Scientist: The target is the protein with UniProt accession O13629: MLEAVTNPKSSLATFSKQLNGLLQAKVVVCKSVNPYFNLALENYLYENSTAKHCLLLYTNSPSVIIGRNQNPWVEANVKLCRDNFVNIIRRKSGGGTVFHDFGNLNYSVLMNREEFSHTENASIMIQALRNLGVHARLNQRHDIVLAQSQRKISGSAYKISRNRCYHHGTMLLNSDLEGVREYLRSPSTGILSKGVSSTRSPVSNTKLLKAEFIKQVISCFLLHKSHSTTTKPLSKPRASSKRLYDIEPKSVITLEQNDLLGVPSILKAVNELQSWEWTFGQTPSFKQHLESTELSVSMDISVVHGRLEKVIFSTPNATLEHELSSIPWTGLCYESGFANTFLISGIHSKEAISILKWISDSI

The starting design is a 99-residue minibinder: DPEEKAWELAEKAFELWRKGDFDEAVRMLQDAIQTARDIGDKEMQAVALSALGLAYERLGDLQRAMDYLEQAIRVAEQTNDERLIELIKYALEWVKKEQ

Backbone model:
């Protein structure tokens, strides 16, 4: 924690005032591209905002975002992401895996549970798109698609609890849709997973300027939520509609990560989201079956909380089978190269060494 | 017994590595390497160096991973343990393959 404050009481009072303004804001535009901070901020606003509805807008640096109950080794090339500084993050909401980069805008509407609607926030996004000349509609899966091509430009997910919920999604503006495909192509074979699988749809970019889309989203959001307090639905959009800032200028906050360095609960959430135990350890239990005809061996792996629970070898050579089974597999992190430590640190038969190399090449 | 202490440090470091405690494993491997140098045990030195390289690979520092594995090969070549030399060369190529 940065403690460069020379007058703690004065700095604390200023910080408390800024934080109260944030928690009352109807719109927060976050300039950070740090996905761990942005998701932590979303959860912080979800838990603490006092606004009836709060819209959070942000962009992430290149990241693979997996759903709460997904298997990252099925949905992504985990080692390739790590080696290329592409973040892998498990979000708190359900649904499938998405890739974020600088060319998309993320939106999140935080609200009380009784305000939840599958379609209301999508309608706001569709109106903002229409105002910019992009004709889109909501399909049966609650994705926003281009009216003409039917290609997906926005997907969304929800988190719902007893008191609060959020509806968040991505809007494809100018994302690199082809160049990042390899991060989402898992090299793994033989995994039997009960986790949620991604359903991939053809996607397109809107090619809108991010700044212009942000202005329209904020304007449409504030007008729509303003009218909802009178229980009357929004009428047709008006060409003369006032800009967002003309109506409610103080209810929109632009935020940078440094503004919140002193919030312990955000720092704790960032640490959790970055942790192996959250991203990988929360994976639903799964099994993997691997075979080598050349080596006349098969391997069955059970994985619980991202760690090896049970490893069973099958081979005609009973001595070799016993040797491999004597290795202490249980408790190891499931990840590329976990067998390498046994190669270096143990005394093994030539046949066992060949199988350990095969495992290192296969996982 | 200094030789026994060196192997105990290495075994504790391998356990930490297997559990995912790579930062602490790195620190213990550095101690094991120094102990192996002090007693002249080149096989232990090469094993600990190779484990350190693999720990840095798990930490995402591929530059250090390759550097330590290359050091491990050079030390292992001062032994007559052809199996150890082959295994460390395999580990180096495995790390390079992901480049």
């Amino acid at each position: 924690m940065l403690e460069a404050v020379t007058n703690p009481k004065s700095s604390l009072a200023t910080f408390s005032k800024q934080l109260n303004g944030l928690l009352q804001a109807k719109v927060v535009v976050c300039k950070s591209v740090n996905p761990y901070f942005n998701l932590a901020l979303e959860n912080y606003l979800y838990e603490n905002s006092t606004a009836k509805h709060c819209l959070l807008l942000y962009t992430n640096s290149p990241s693979v975002i997996i759903g709460r109950n997904q298997n990252p080794w099925v949905e992504a090339n985990v080692k390739l992401c790590r080696d290329n500084f592409v973040n892998i993050i498990r979000r708190k909401s359900g649904g499938g895996t998405v890739f974020h980069d600088f060319g998309n805008l993320n939106y999140s509407v935080l609200m009380n549970r009784e305000e939840f609607s599958h379609t209301e926030n999508a309608s706001i996004m569709i109106q903002a798109l229409r105002n910019l000349g992009v004709h889109a509609r909501l399909n049966q899966r609650h994705d926003i698609v281009l009216a003409q091509s039917q290609r997906k430009i926005s997907g969304s997910a929800y988190k719902i609890s007893r008191n609060r919920c959020y509806h968040h999604g991505t809007m494809l503006l100018n994302s690199d849709l082809e160049g990042v495909r390899e991060y989402l192509r898992s090299p793994s074979t033989g995994i039997l997973s009960k986790g949620v699988s991604s359903t991939r749809s053809p996607v397109s970019n809107t090619k809108l300027l991010k700044a212009e889309f942000i202005k329209q989203v904020i304007s449409c959001f504030l007008l729509h939520k303003s009218h909802s307090t009178t229980t009357k639905p929004l009428s047709k959009p008006r060409a003369s509609s006032k800009r967002l800032y003309d109506i409610e200028p103080k209810s929109v906050i632009t935020l940078e990560q440094n503004d919140l360095l002193g919030v312990p609960s955000i720092l704790k959430a960032v640490n959790e989201l970055q942790s192996w135990e959250w991203t990988f350890g929360q994976t639903p239990s799964f099994k993997q079956h691997l075979e080598s005809t050349e080596l006349s061996v098969s391997m069955d792996i059970s994985v619980v909380h991202g760690r090896l629970e049970k490893v069973i070898f099958s081979t005609p050579n009973a001595t070799l089978e016993h040797e491999l089974s004597s290795i202490p597999w249980t408790g190891l992190c499931y990840e590329s190269g976990f067998a390498n430590t046994f190669l270096i640190s143990g005394i093994h038969s030539k046949e066992a060494i060949s199988i350990l190399k095969w495992i290192s090449d296969s996982i | 017994d200094p030789e026994e202490k060196a192997w105990e440090l290495a075994e504790k470091a391998f356990e930490l590595w297997r559990k995912g405690d790579f930062d602490e494993a790195v620190r213990m491997l550095q101690d094991a390497i120094q102990t192996a140098r002090d007693i002249g045990d080149k096989e232990m030195q090469a094993v600990a160096l190779s484990a350190l390289g693999l720990a840095y690979e798990r930490l995402g520092d591929l530059q250090r991973a390759m550097d330590y594995l290359e050091q491990a090969i050079r030390v292992a070549e001062q032994t007559n343990d052809e199996r150890l030399i082959e295994l460390i060369k395999y580990a180096l190529e495995w790390v390079k393959k992901e480049q």

Where do they meet?

Colleague: Mainly at target residues P328 to D361, where loops and helices present hydrophobic L332, F342, L343 and I344, with charged K79, R82 and D83 nearby. Binder helix 1 sets F14, W17 and R18 around target T341 and S345, helix 3 forms salt bridges through E57 and R58, and helix 5 contributes L87, Y90 and W94. All structures and binding effects here are predictions, so experiments could disagree.

Scientist: What does L84F do?

Colleague: Predicted binding is about unchanged. In binder helix 5, L84 has no lasting contact, whereas phenylalanine reaches target I344, without evident benefit. The starting design remains the reference.

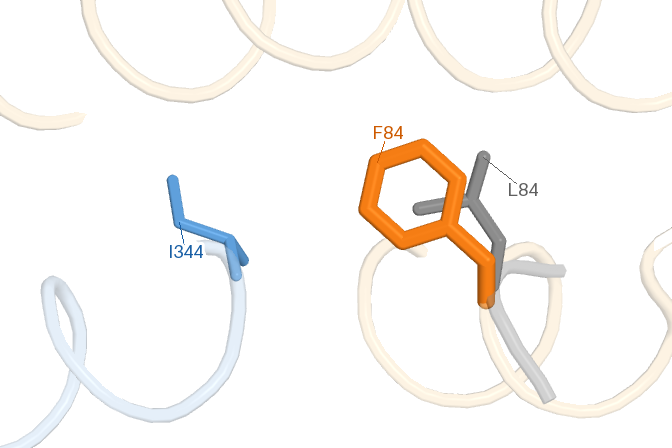
L84F beside target I344, with the old side chain gray, the new one orange and target residues blue. Here and below, any dashes link polar atoms that lie close in one sampled model; the text counts only contacts that most of the models share.

Scientist: And W17L/R58W?

Colleague: That mutant is predicted to bind far more weakly. In the reference, W17 rests on target T341 and R58 pairs with target E335. Shrinking one and removing the other's charge may cost both interactions, but the mutant cannot be placed reliably.

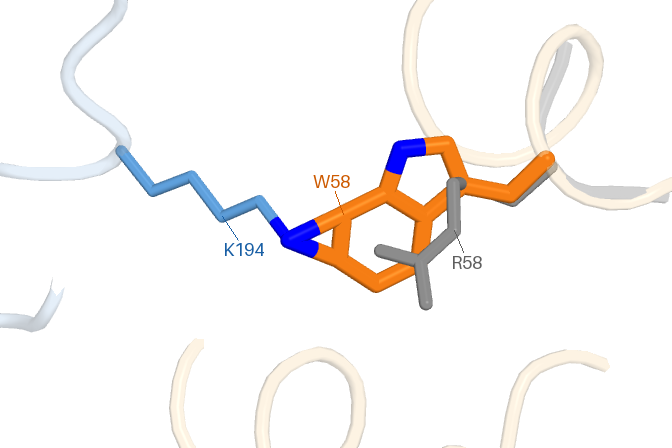
R58W with target K194, the old binder overlaid on the new pose.

Scientist: What about W17L/S50L/L87F?

Colleague: It is predicted to destabilize the complex greatly. Beforehand, binder S50 grazes target I344 and L87 lies against L343, so larger replacements might crowd them, though the new pose is uncertain. Both weakened mutants share W17L, but neither isolates it.

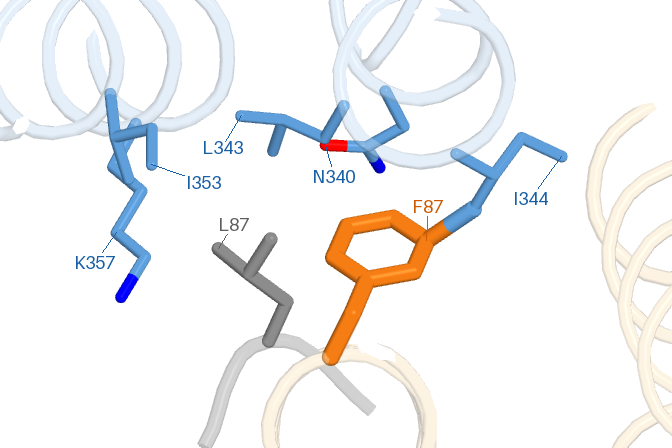
L87F with target N340, L343, I344, I353 and K357.

Scientist: How does R18W/A91L fare?

Colleague: It is predicted to bind far more tightly and becomes the reference. W18 keeps arginine's contacts with target L332 and F342, hydrogen-bonds to T341 instead of S345, and adds a backbone hydrogen bond with C333. In helix 5, leucine reaches target N340 and I344, where alanine makes no steady contact. Burying more hydrophobic surface plausibly helps, but the credit cannot be divided.

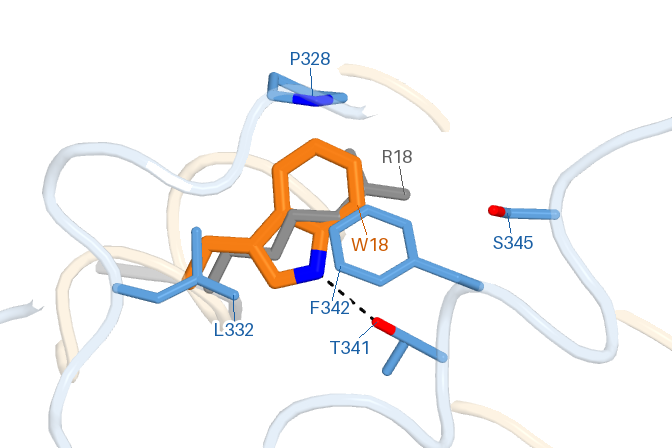
R18W with target P328, L332, T341, F342 and S345.

Scientist: What happens with F14N/A51F/Y90E/L91H/E98Q?

Colleague: Much weaker binding is predicted, with no dependable pose. Polar residues replace F14, Y90 and L91, which all lie against the target. Y90 normally covers target L343 and hydrogen-bonds to D361, which could repel a glutamate. Binder A51 only brushes the target and E98 has no steady partner here. No single mutation can be blamed.

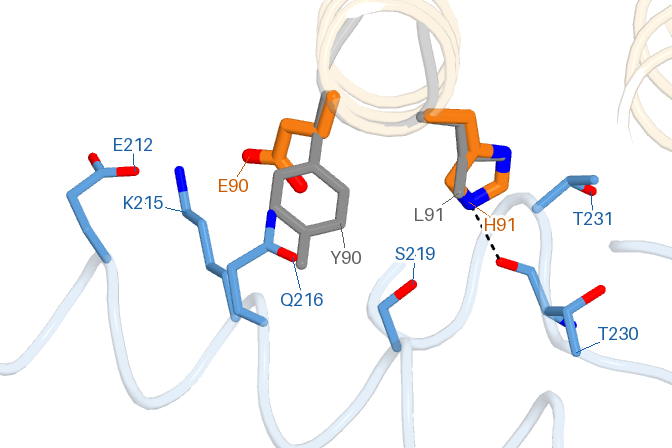
Y90E/L91H with target E212, K215, Q216, S219, T230 and T231, the old binder overlaid on the new pose.

Scientist: And W7R/A10L/W17M/W18R/L91V?

Colleague: This mutant is predicted to bind better and is carried forward. Binder positions 7 and 10 have no steady target contacts either way, while M17 and V91 touch more lightly than their predecessors. R18 lies against target P328, L332 and F342, and binder F14, S50 and L54 now meet target I344. That repacking may help, but the contacts don't reveal which mutation matters.

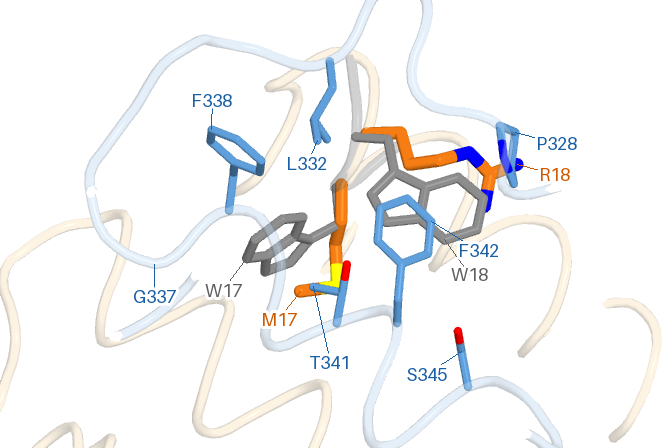
W18R/W17M with target P328, L332, G337, F338, T341, F342 and S345.

Scientist: What of E11Y/S50A/V91L?

Colleague: Predicted binding hardly moves, so the reference stays. L91 regains target N340 and I344, A50 loosens serine's contact with I344, and binder position 11 remains unengaged. Gains and losses may cancel.

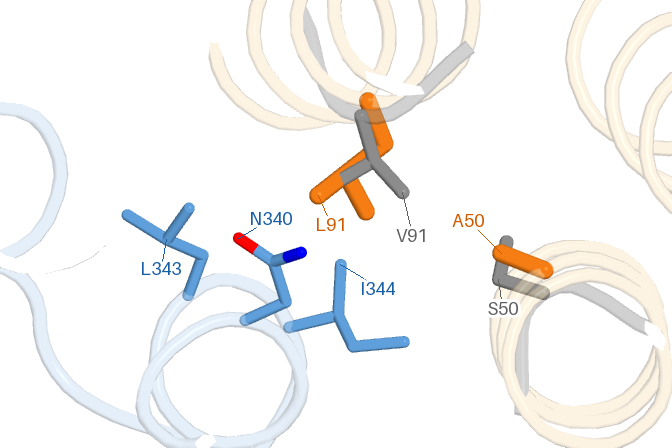
V91L/S50A with target N340, L343 and I344.

Scientist: And S50A/R58Y/V91L?

Colleague: It is predicted to bind about as well as the reference, which stands. Again, A50 touches less and L91 more. Y58 trades the salt bridge to target E335 for a hydrogen bond to the G337 backbone. It also removes a positive charge near target R82, perhaps compensating.

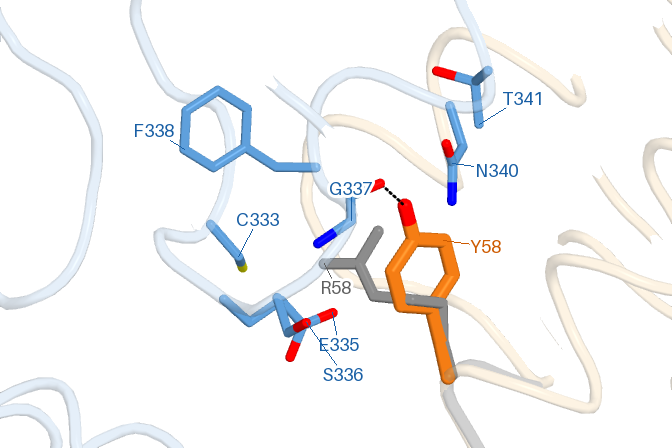
R58Y with target C333, E335, S336, G337, F338, N340 and T341.

Scientist: How about S50A/V91L/E98Q?

Colleague: These mutations are predicted to stabilize the complex slightly, giving a new reference. A50 eases off target I344, L91 settles against N340 and I344, and Q98 meets K79, where glutamate has no steady contact. Removing a negative charge near target D83 might help, but E98Q isn't isolated.

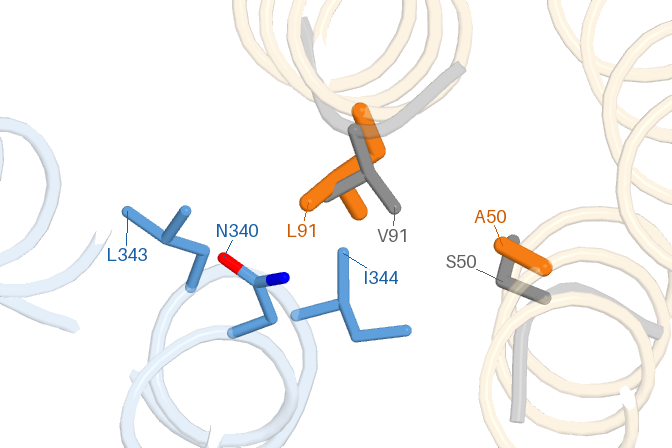
V91L/S50A with target N340, L343 and I344.

Scientist: What does L54F/Q98E give?

Colleague: The mutant is predicted to bind worse. In helix 3, L54 touches target N340, T341 and I344. Phenylalanine loses I344, and binder M17 and L87 lose target T341 and I353, respectively. E98 still meets target K79. The ring may disturb neighboring packing, although the two mutations come together.

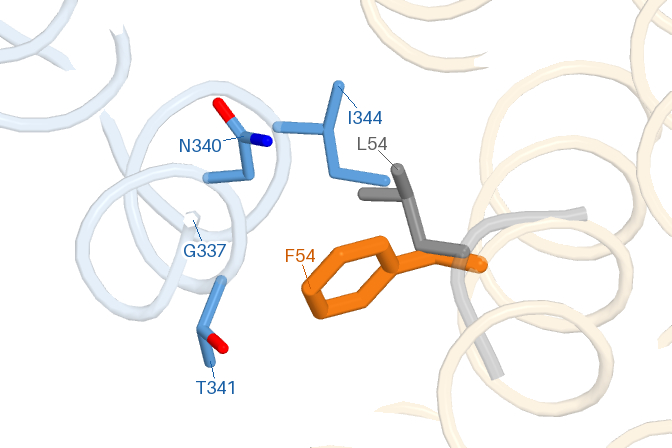
L54F with target G337, N340, T341 and I344.

Scientist: And L54D alone?

Colleague: Little change in binding is predicted, and leucine stays. Aspartate exchanges leucine's packing for a hydrogen bond to target T341, while binder A50 closes on I344. Position 54 apparently need not be hydrophobic.

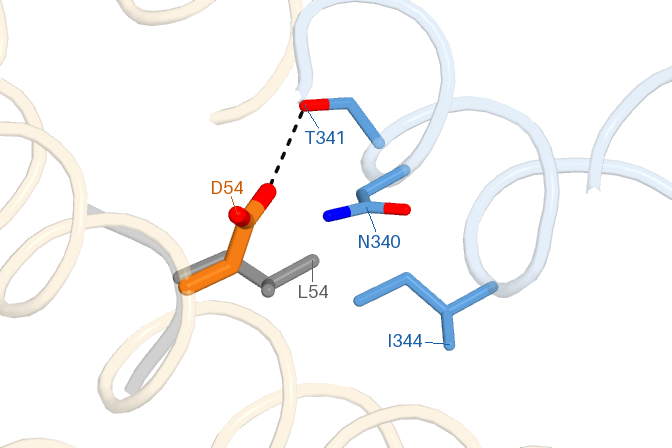
L54D with target N340, T341 and I344.

Scientist: What about E93R/Q98E?

Colleague: The complex is predicted to be about equally stable, so neither is kept. Binder position 93 has no steady contact before or after, and E98 retains target K79. Binder K97 gains a salt bridge to target D361, possibly offset by binder E57 approaching the like-charged target D83.

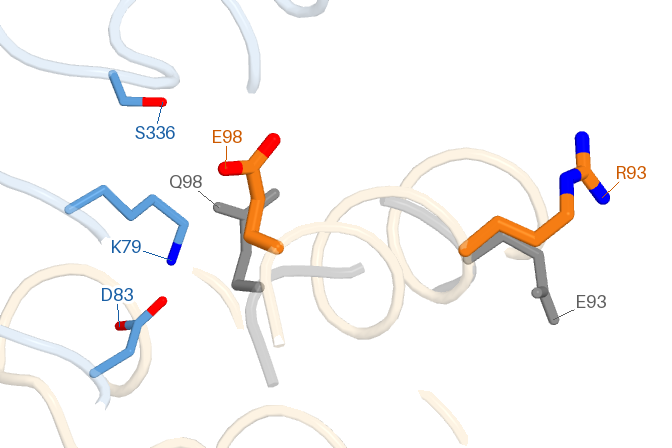
Q98E/E93R with target K79, D83 and S336.

Scientist: And K19Q/F22Y/Q98E?

Colleague: Predicted binding stays level, and the reference holds. Q19 preserves the hydrogen bond to target R307, as suits a backbone interaction. In helix 2, F22 only skims target E335, while tyrosine hydrogen-bonds to it, without net gain. Position 98 still touches target K79.

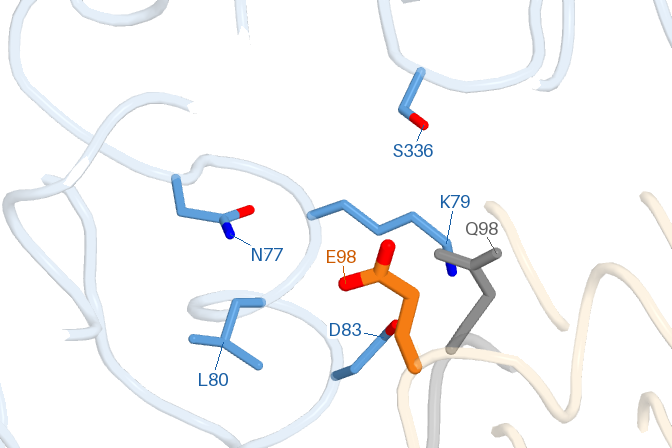
Q98E with target N77, K79, L80, D83 and S336.

Scientist: How does L84F/Q98E fare?

Colleague: It is predicted to bind much like the reference and isn't adopted. F84 again reaches target I344, but binder L87 loses L343. E98 keeps target K79 while sitting near negatively charged D83.

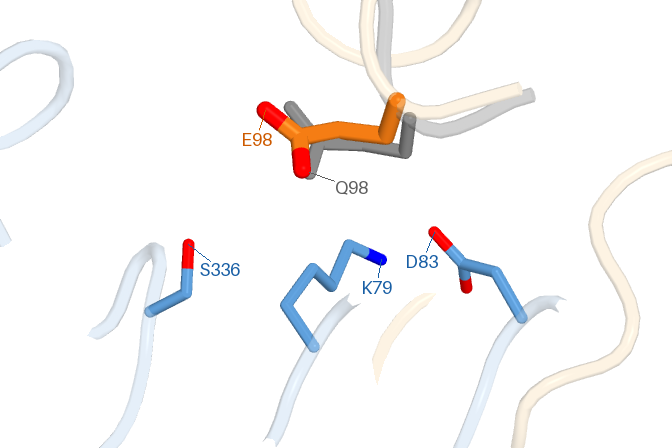
Q98E with target K79, D83 and S336.

Scientist: Which design is best overall?

Colleague: The one carrying W7R/A10L/W17M/S50A/A91L/E98Q, predicted to bind far more tightly than the start, with a confidently modelled interface: DPEEKARELLEKAFELMRKGDFDEAVRMLQDAIQTARDIGDKEMQAVALAALGLAYERLGDLQRAMDYLEQAIRVAEQTNDERLIELIKYLLEWVKKQQ

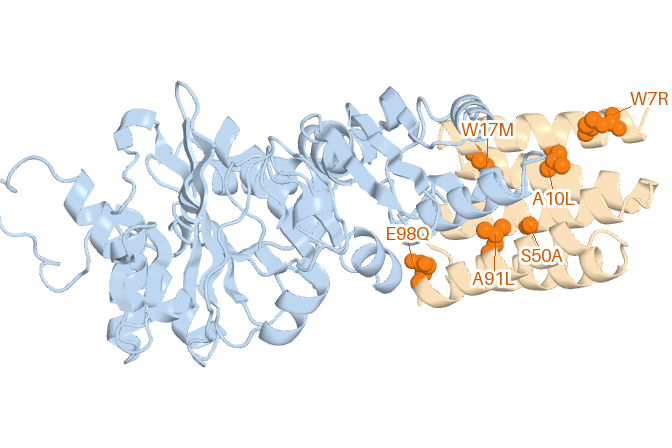
The final complex, target pale blue and binder pale orange, with side chains that differ from the start as orange spheres.

Scientist: So what does this target want from a binder?

Colleague: The predictions favor hydrophobic coverage of target N340 to S345, supplied by binder F14, M17, L54, L87 and L91. Position 91 carries leucine or valine in every improvement, though never as a lone mutation. Position 18 suits a large side chain, arginine or tryptophan, against target L332 and F342. Aromatic Y90 and W94 combine packing with hydrogen bonds around target K357 to D361.

At the charged edge, binder E57 pairs with target K79 and R82, and binder R58 with E335, although tyrosine appears tolerated at 58. Any preference for glutamine over glutamate at 98 is slight at most, and phenylalanine at 84 adds nothing evident.

The predictions caution against leucine at 17, phenylalanine at 54, and polar replacements across 14, 90 and 91, with each warning resting on combined mutations.